Researcher: This site on a bacterial putative transcriptional regulator mixes positive charges, small polar groups and exposed hydrophobic side chains. A binder has to cover the greasy patches while offering the polar groups something in place of water.

The target sequence is: MQTLTSAQVTDLKAKLFRGFADPSRLSILNALRKGSLTVGKIVKATNLSQSNASNHLACLRDCGLVTRSQKGNFVYYQLSDERVAALLNLADELLADSAKGVYECTRYEVSETEK

The starting minibinder, 94 residues long, is: NREEEQLLAALRGYAKENKDFKSAEDVADDVNDFLLNIVDEVGVNERIAERVYDAFAKYYTKKQMREVFEELAKEKDLHPKVREIVEFALRRLQ

The predicted pose of the binder on its target:
């Protein structure tokens, strides 16, 4: 990223949070908080179908939230940065402190607009 | 491409290290992992299915290959693209 306007940064930040904003992708990210896993272990830990896990992992890699590495002969997935885990931790803390507010805001937004 | 070569090399390395498996159940989950990574990166077509077959054929006998691919075929939730690879290999082993 060489030079970005404030509006471009805002758009990128929105895209970053959309990477988190899916229950299946959050399930994968949560499984990876404990350490790296093979795709088969992720499938088992999340109870996603193999197709859904594969598609979501591709999305998470494209978004820069997850990386893939080889250790010996096996291929492992892990969170791309400890700050991804930190964001998930902060989200957990927010929910522990103010789950009611988060619930009402989400319901209000969903009931007002779209699907 | 580079990711394709790395993933196929990983599969070949696994096959080499585990050519003495006692039953297909011992290796099938791991093989499925490798195939999932490959189809995720490059999809599936005859070229990819052939390369996967050749990676196994370097270290496994036809009997071993048949046993592994038949074990994979039993999985009801097998990724459709992995199933294409499995079916290609089983046809070639006939």
């Amino acid at each position: 990223m060489q030079t970005l306007t404030s509006a471009q940064v805002t758009d990128l930040k929105a895209k970053l949070f959309r990477g988190f904003a899916d229950p299946s992708r959050l399930s994968i990210l949560n499984a990876l908080r404990k350490g790296s896993l093979t795709v088969g272990k992720i499938v088992k830990a999340t109870n996603l179908s193999q197709s859904n896990a594969s598609n979501h992992l591709a999305c998470l890699r494209d978004c820069g939230l997850v990386t893939r590495s080889q250790k010996g002969n096996f291929v492992y997935y892990q969170l791309s940065d400890e700050r991804v885990a930190a964001l998930l931790n902060l989200a957990d803390e927010l929910l522990a402190d103010s789950a009611k507010g988060v619930y009402e805001c989400t319901r209000y937004e969903v009931s007002e607009t779209e699907k | 491409n580079r990711e394709e070569e790395q993933l196929l090399a990983a599969l070949r390395g696994y096959a080499k290290e585990n050519k003495d498996f006692k039953s297909a159940e011992d290796v099938a989950d791991d093989v499925n992992d490798f195939l999932l990574n490959i189809v995720d990166e490059v999809g599936v077509n005859e070229r990819i299915a052939e390369r996967v077959y050749d990676a196994f054929a370097k270290y496994y006998t036809k009997k071993q290959m048949r046993e592994v691919f038949e074990e994979l075929a039993k999985e009801k939730d097998l990724h459709p693209k992995v199933r294409e690879i499995v079916e290609f290999a089983l046809r070639r082993l006939q």

How do they meet?

Modeller: The binder's second helix lies across the site, flanked by its first helix and a loop. All structures here are computed, and each effect on binding is a judgement drawn from a predicted interface, with nothing measured. Each round alters the best design so far, called the reference.

Researcher: The first round is Glu75Asp, in the binder's loop, where the glutamate only grazes target Gln50. What happens?

Modeller: Predicted affinity rises, and this variant becomes the reference. Asp75 forms a hydrogen bond with target Gln50, probably because the shorter side chain places its carboxylate better. The gain comes although binder Asp40 loses its hydrogen bond to target Ser54, and binder Glu41 its salt bridge to target Arg61.

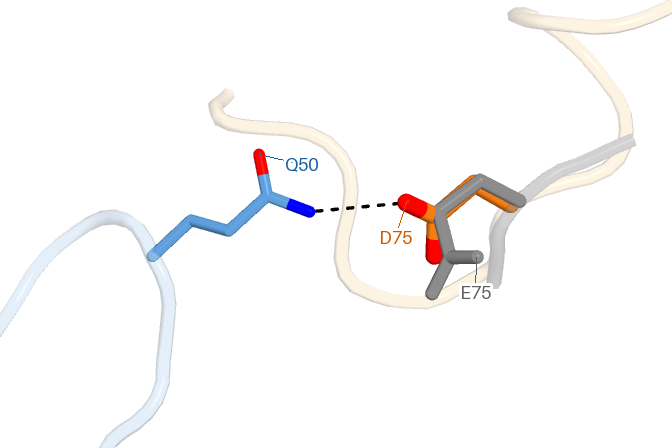
Glu75Asp beside target Gln50, with the old side chain gray, the new one orange and the target blue. These views use one predicted model apiece and draw its polar contacts as dashes; the text goes by what most predictions agree on, which may be fewer bonds.

Researcher: What about Glu17Asn/Glu41Arg? Binder Glu17, on the first helix, hydrogen-bonds to target Asn73, while Glu41, on the second, pairs with target Arg68.

Modeller: The variant underperforms badly in silico and is dropped. It has no reliable predicted placement, so its contacts cannot be read. An arginine facing target arginines could be repelled, but the accompanying change may share the blame.

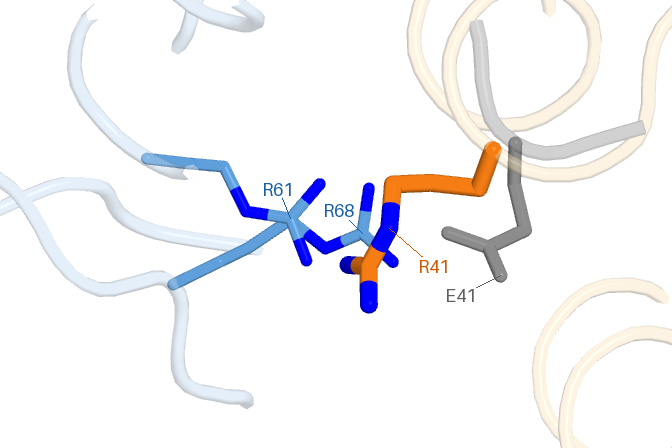
Glu41Arg, laid onto the earlier design's pose, with target Arg61 and Arg68.

Researcher: Leu36Phe/Asn37Glu alters the binder's second helix. Leu36 rests against target Val39 and Gln50, and Asn37 touches target Val75 and hydrogen-bonds to Tyr77. How does it fare?

Modeller: Predicted affinity falls, so the reference stands. Both new residues keep those partners, with Phe36 also reaching target Ser54 and Glu37 forming a salt bridge to target Arg68. However, binder Glu3, Gly13 and Asp75 lose their links to target Arg68, Asn73 and Gln50, respectively. The larger side chains may disturb the surrounding fit.

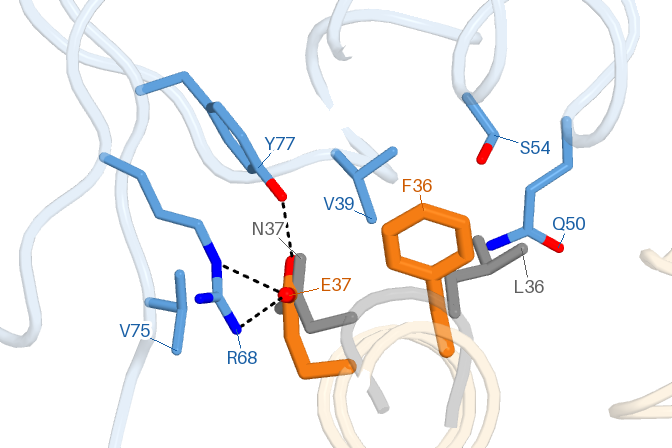
Leu36Phe/Asn37Glu with target Val39, Gln50, Ser54, Arg68, Val75 and Tyr77.

Researcher: And Asp75Asn, where the binder's aspartate hydrogen-bonds to target Gln50?

Modeller: It underperforms in silico, and Asp75 stays. The asparagine hardly reaches target Gln50, and binder Asp77 loses a backbone hydrogen bond to that residue too. Since both glutamate and asparagine trail aspartate, this position seems to favor short reach combined with negative charge.

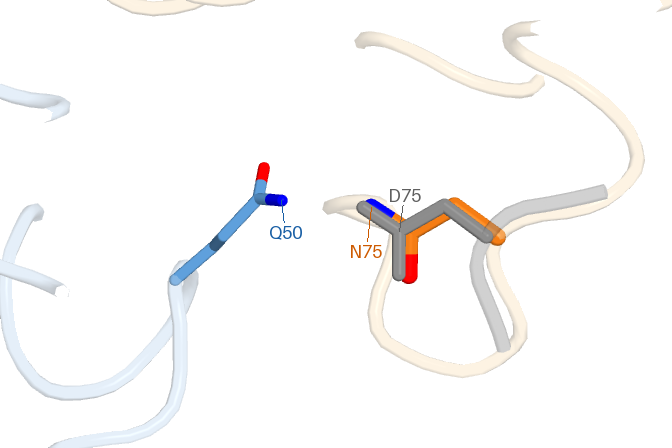
Asp75Asn next to target Gln50.

Researcher: In Ala10Asn/Val52Ile, the first-helix alanine sits against target Asn73, and the third-helix valine has no lasting target contact. What is the result?

Modeller: The pair outperforms the reference in silico, and both changes carry forward. Asn10 still touches target Asn73 and adds hydrogen bonds to its backbone and to target Gln70. Binder Gln6 also meets that glutamine, and binder Asp40 regains target Ser54, although binder Gly13 and Asn37 lose hydrogen bonds. The new amide plausibly suits this polar patch, but Ile52 could help within the fold, and their effects are not separated.

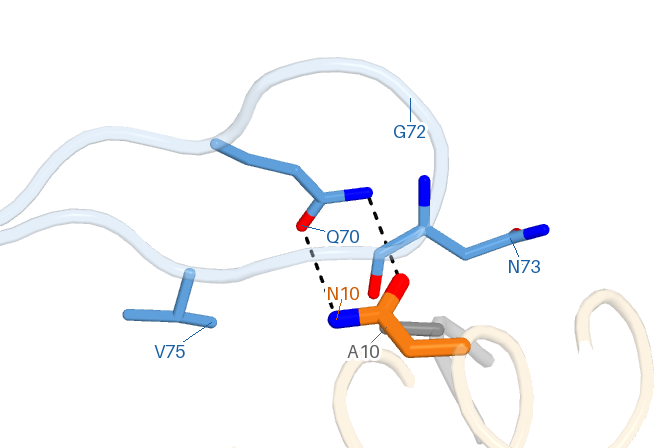
Ala10Asn with target Gln70, Gly72, Asn73 and Val75.

Researcher: Binder His79, in the loop, lies against target Gln50 and Ser51, and its backbone hydrogen-bonds to that glutamine. What does His79Thr do?

Modeller: Predicted affinity falls sharply, so histidine is retained. No trustworthy bound arrangement emerges for the variant. A small, branched threonine may be unable to replace the ring's flat surface or support the same loop shape.

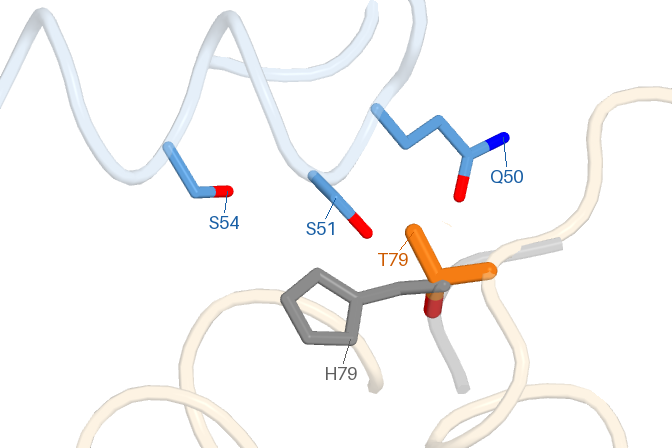
His79Thr with target Gln50, Ser51 and Ser54.

Researcher: How about His79Glu, replacing the same ring against target Gln50 and Ser51?

Modeller: This underperforms by a wide margin in silico and is also set aside. Glu79 keeps the histidine's contacts and adds hydrogen bonds to target Ser51. Yet binder Asn32 and Asp75 lose their bonds to target Gln50, and binder Asp33 loses its bond to the backbone of target Val39. Taken together, the substitutions suggest that histidine's shape supports the wider interface in a way extra local bonds cannot replace.

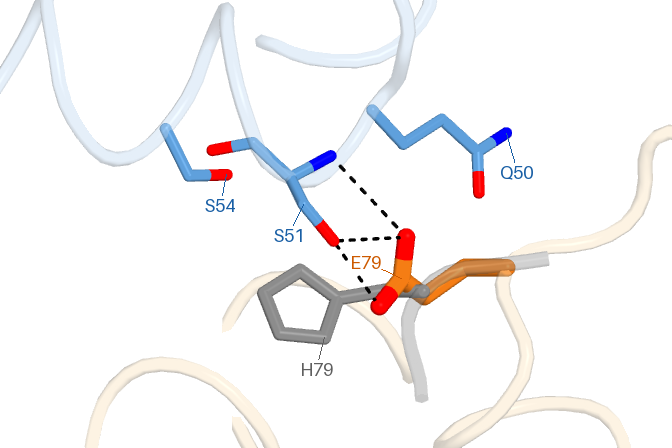
His79Glu with target Gln50, Ser51 and Ser54.

Researcher: Its loop neighbor Leu78 only brushes target Gln50. What comes of Leu78Pro?

Modeller: Predicted affinity is about level, and the reference keeps leucine. Proline makes similarly faint contact, while binder His79 loses its backbone hydrogen bond to target Gln50. The leucine side chain apparently contributes little directly.

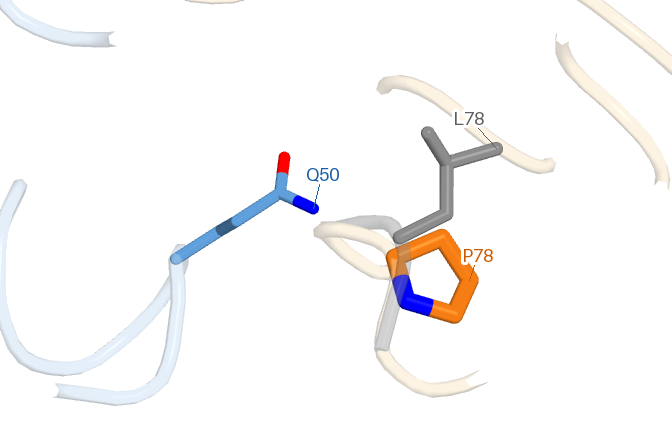
Leu78Pro near target Gln50.

Researcher: On the binder's second helix, Phe34 presses against target Asn73 and Phe74. How does Phe34Leu compare?

Modeller: It outperforms in silico and becomes the reference. Leu34 keeps only the contact with target Phe74. Further along, binder Asp40 settles against target Ser54 and binder Glu41 recovers its salt bridge to target Arg61, while binder Gln6 leaves target Gln70 and binder Asn10 loses its bond to the backbone of target Asn73. A smaller hydrophobic residue may let the second helix seat better.

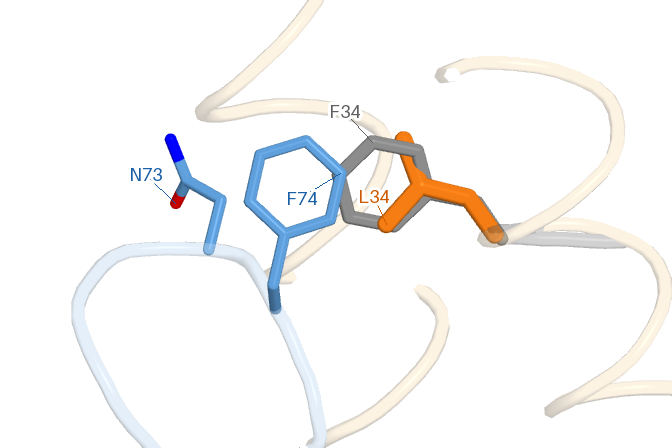
Phe34Leu with target Asn73 and Phe74.

Researcher: What about Leu78Asp, at the loop leucine that skims target Gln50?

Modeller: There is a large fall in predicted affinity, so leucine remains. Asp78 contacts target Ser49 and hydrogen-bonds to target Gln50, but binder Asp75 and Asp77 both lose bonds to that glutamine. Given that proline is tolerated, the likely trouble is the added carboxylate, which may compete with and repel its acidic neighbors.

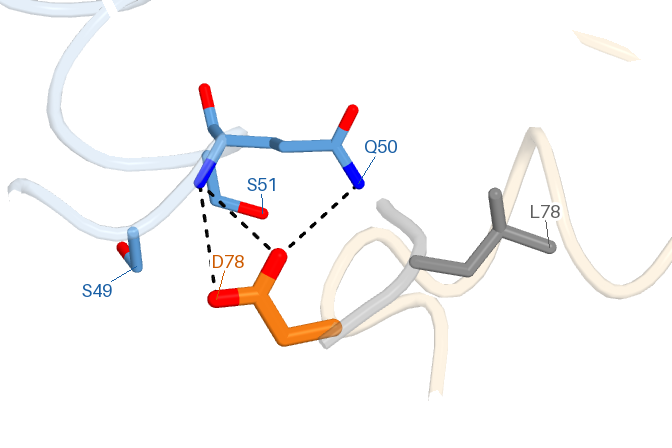
Leu78Asp with target Ser49, Gln50 and Ser51.

Researcher: Binder Asp77 leans on target Ser49 and shares backbone-mediated hydrogen bonds with target Gln50. What follows from Asp77His?

Modeller: The change underperforms in silico and is not kept. His77 loses those interactions and makes only glancing contact with target Gln50. A compact hydrogen-bond acceptor probably fits against this exposed backbone better than a ring does.

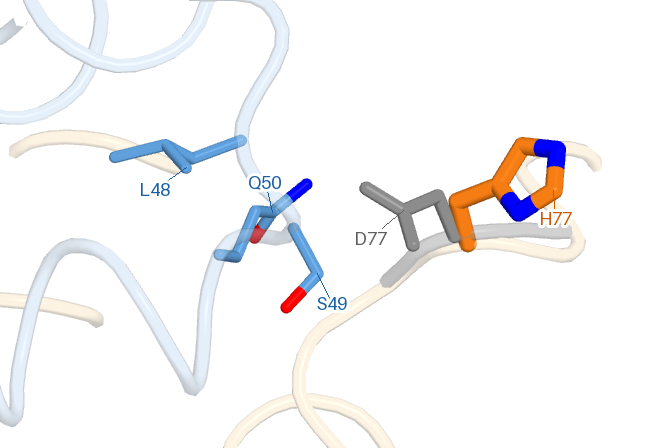
Asp77His with target Leu48, Ser49 and Gln50.

Researcher: In Ala9Thr/Pro80Asn, the first-helix alanine lightly touches target Asn73, and the fifth-helix proline does the same with target Ser51. How does that round go?

Modeller: Predicted affinity falls, and neither change is adopted. The new residues remain just as peripheral, so their own contacts do not explain it. Elsewhere, binder Asp40 loses its packing against target Ser54, and binder Glu41 its salt bridge to target Arg61. Altered helix geometry is a possibility, from either change.

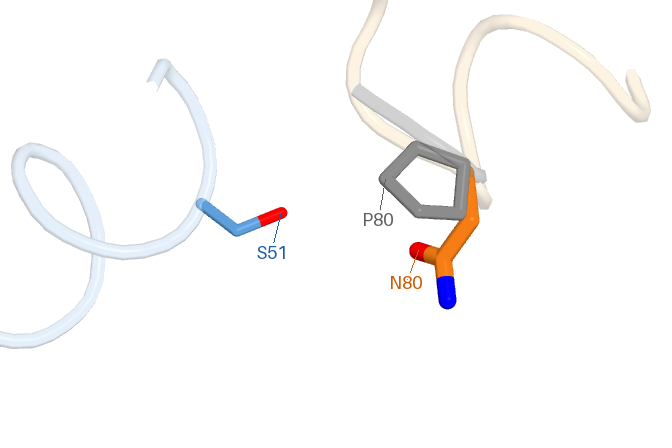
Pro80Asn beside target Ser51.

Researcher: And Glu17Asp/Asp40Phe? Binder Glu17 hydrogen-bonds to target Asn73, and binder Asp40 both touches and hydrogen-bonds to target Ser54.

Modeller: This pair underperforms in silico, leaving the reference in place. Asp17 preserves its bond, while Phe40 trades target Ser54 for Leu57, Ala58, Arg61 and Tyr77. Binder Asn37 and Glu41 gain bonds to that tyrosine, but binder Asp33 loses its bond to the backbone of target Val39. The added packing may not repay the loss of an acid near target arginines, though a cost from Asp17 cannot be excluded.

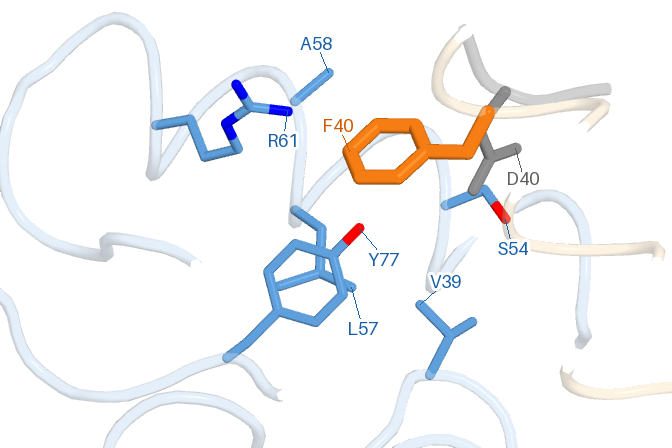
Asp40Phe with target Val39, Ser54, Leu57, Ala58, Arg61 and Tyr77.

Researcher: Binder Glu41 forms salt bridges with target Arg61 and Arg68. What does Glu41Asp give?

Modeller: It performs about the same in silico, so glutamate stays. Asp41 pairs only with target Arg68, which suggests that keeping a negative charge here matters more than reaching target Arg61.

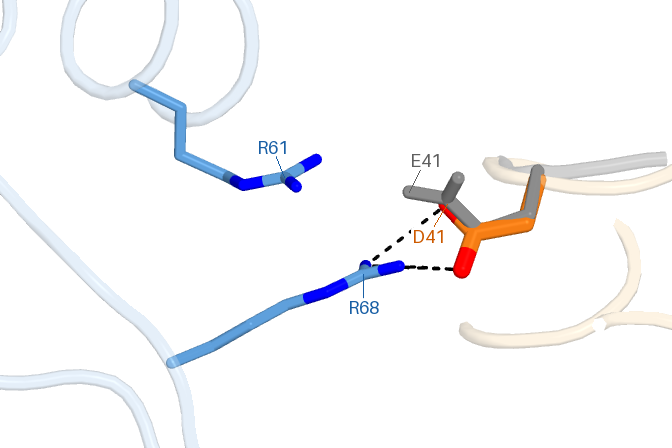
Glu41Asp with target Arg61 and Arg68.

Researcher: Earlier in that helix, binder Asp29 forms a salt bridge with target Lys44. What about Asp29Glu?

Modeller: Predicted affinity holds roughly steady, and the reference is unchanged. Glu29 maintains the bridge and also lies against the lysine, while binder Asp40 loses its packing against target Ser54. Either side-chain length appears acceptable.

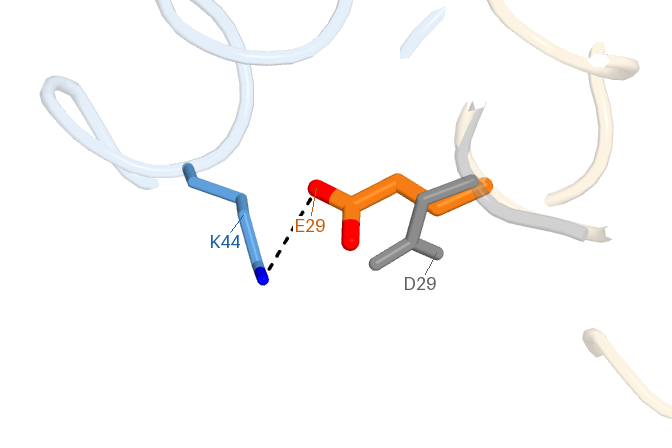
Asp29Glu beside target Lys44.

Researcher: And Asp29Gln, at the same partner of target Lys44?

Modeller: The variant is about even with the reference in silico, and Asp29 is kept. Gln29 touches the lysine without a salt bridge, and binder Asp33 loses some contact with target Thr38 and Val39. The charge pair seems dispensable, perhaps because water screens it.

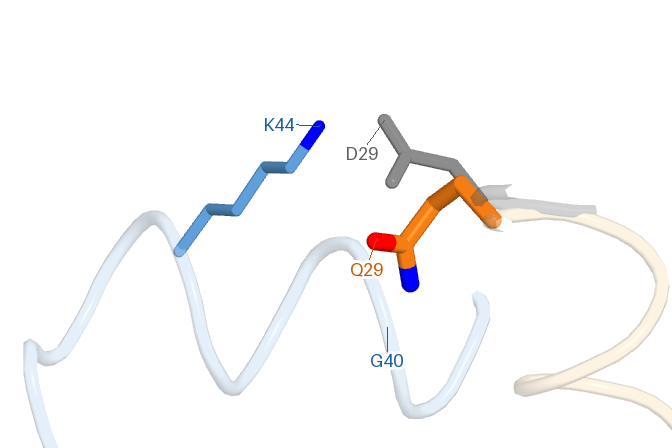
Asp29Gln with target Gly40 and Lys44.

Researcher: Which design ranks highest overall?

Modeller: The one carrying Ala10Asn/Phe34Leu/Val52Ile/Glu75Asp. It far outperforms the start in silico, and its interface is predicted with confidence.

Its sequence is: NREEEQLLANLRGYAKENKDFKSAEDVADDVNDLLLNIVDEVGVNERIAERIYDAFAKYYTKKQMREVFEELAKDKDLHPKVREIVEFALRRLQ

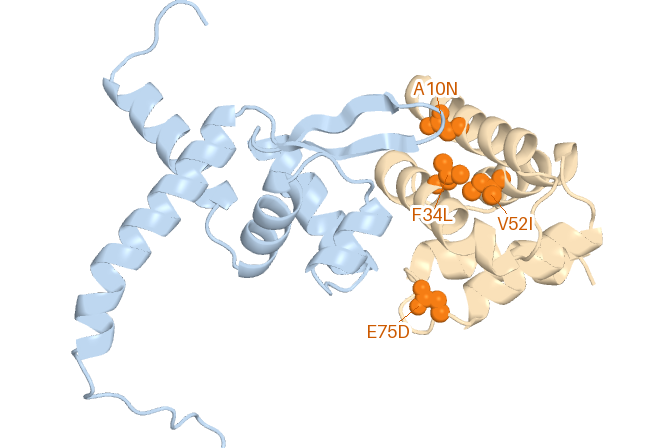
The whole final complex, with the target pale blue, the binder pale orange and the side chains that differ from the start as orange spheres.

Researcher: What does this target want from a binder?

Modeller: The predictions favor a central helix combining acids with moderately sized hydrophobic residues. Binder Leu34 covers target Phe74, and binder Leu36 covers target Val39 and Gln50. Binder Asp33, never varied here, bonds to target Thr38 and the adjoining backbone. Binder Asp40 meets target Ser54, and either acid at binder position 41 pairs with target Arg68.

Around target Gln50, they favor a binder loop with short acids at positions 75 and 77 and histidine at 79. On the other flank, binder Asn10, Tyr14 and Glu17 supply polar and aromatic partners for target Gln70, Asn73 and Phe74, though Asn10 is only assessed alongside Ile52. Binder position 29 accepts an acid or glutamine.

For predicted affinity, avoid replacing binder His79 or adding an acid at position 78. Paired changes also argue, less directly, against arginine at binder position 41 and phenylalanine at 36 or 40. Above all, be wary of new local contacts that come at the expense of the hydrogen bonds around target Gln50.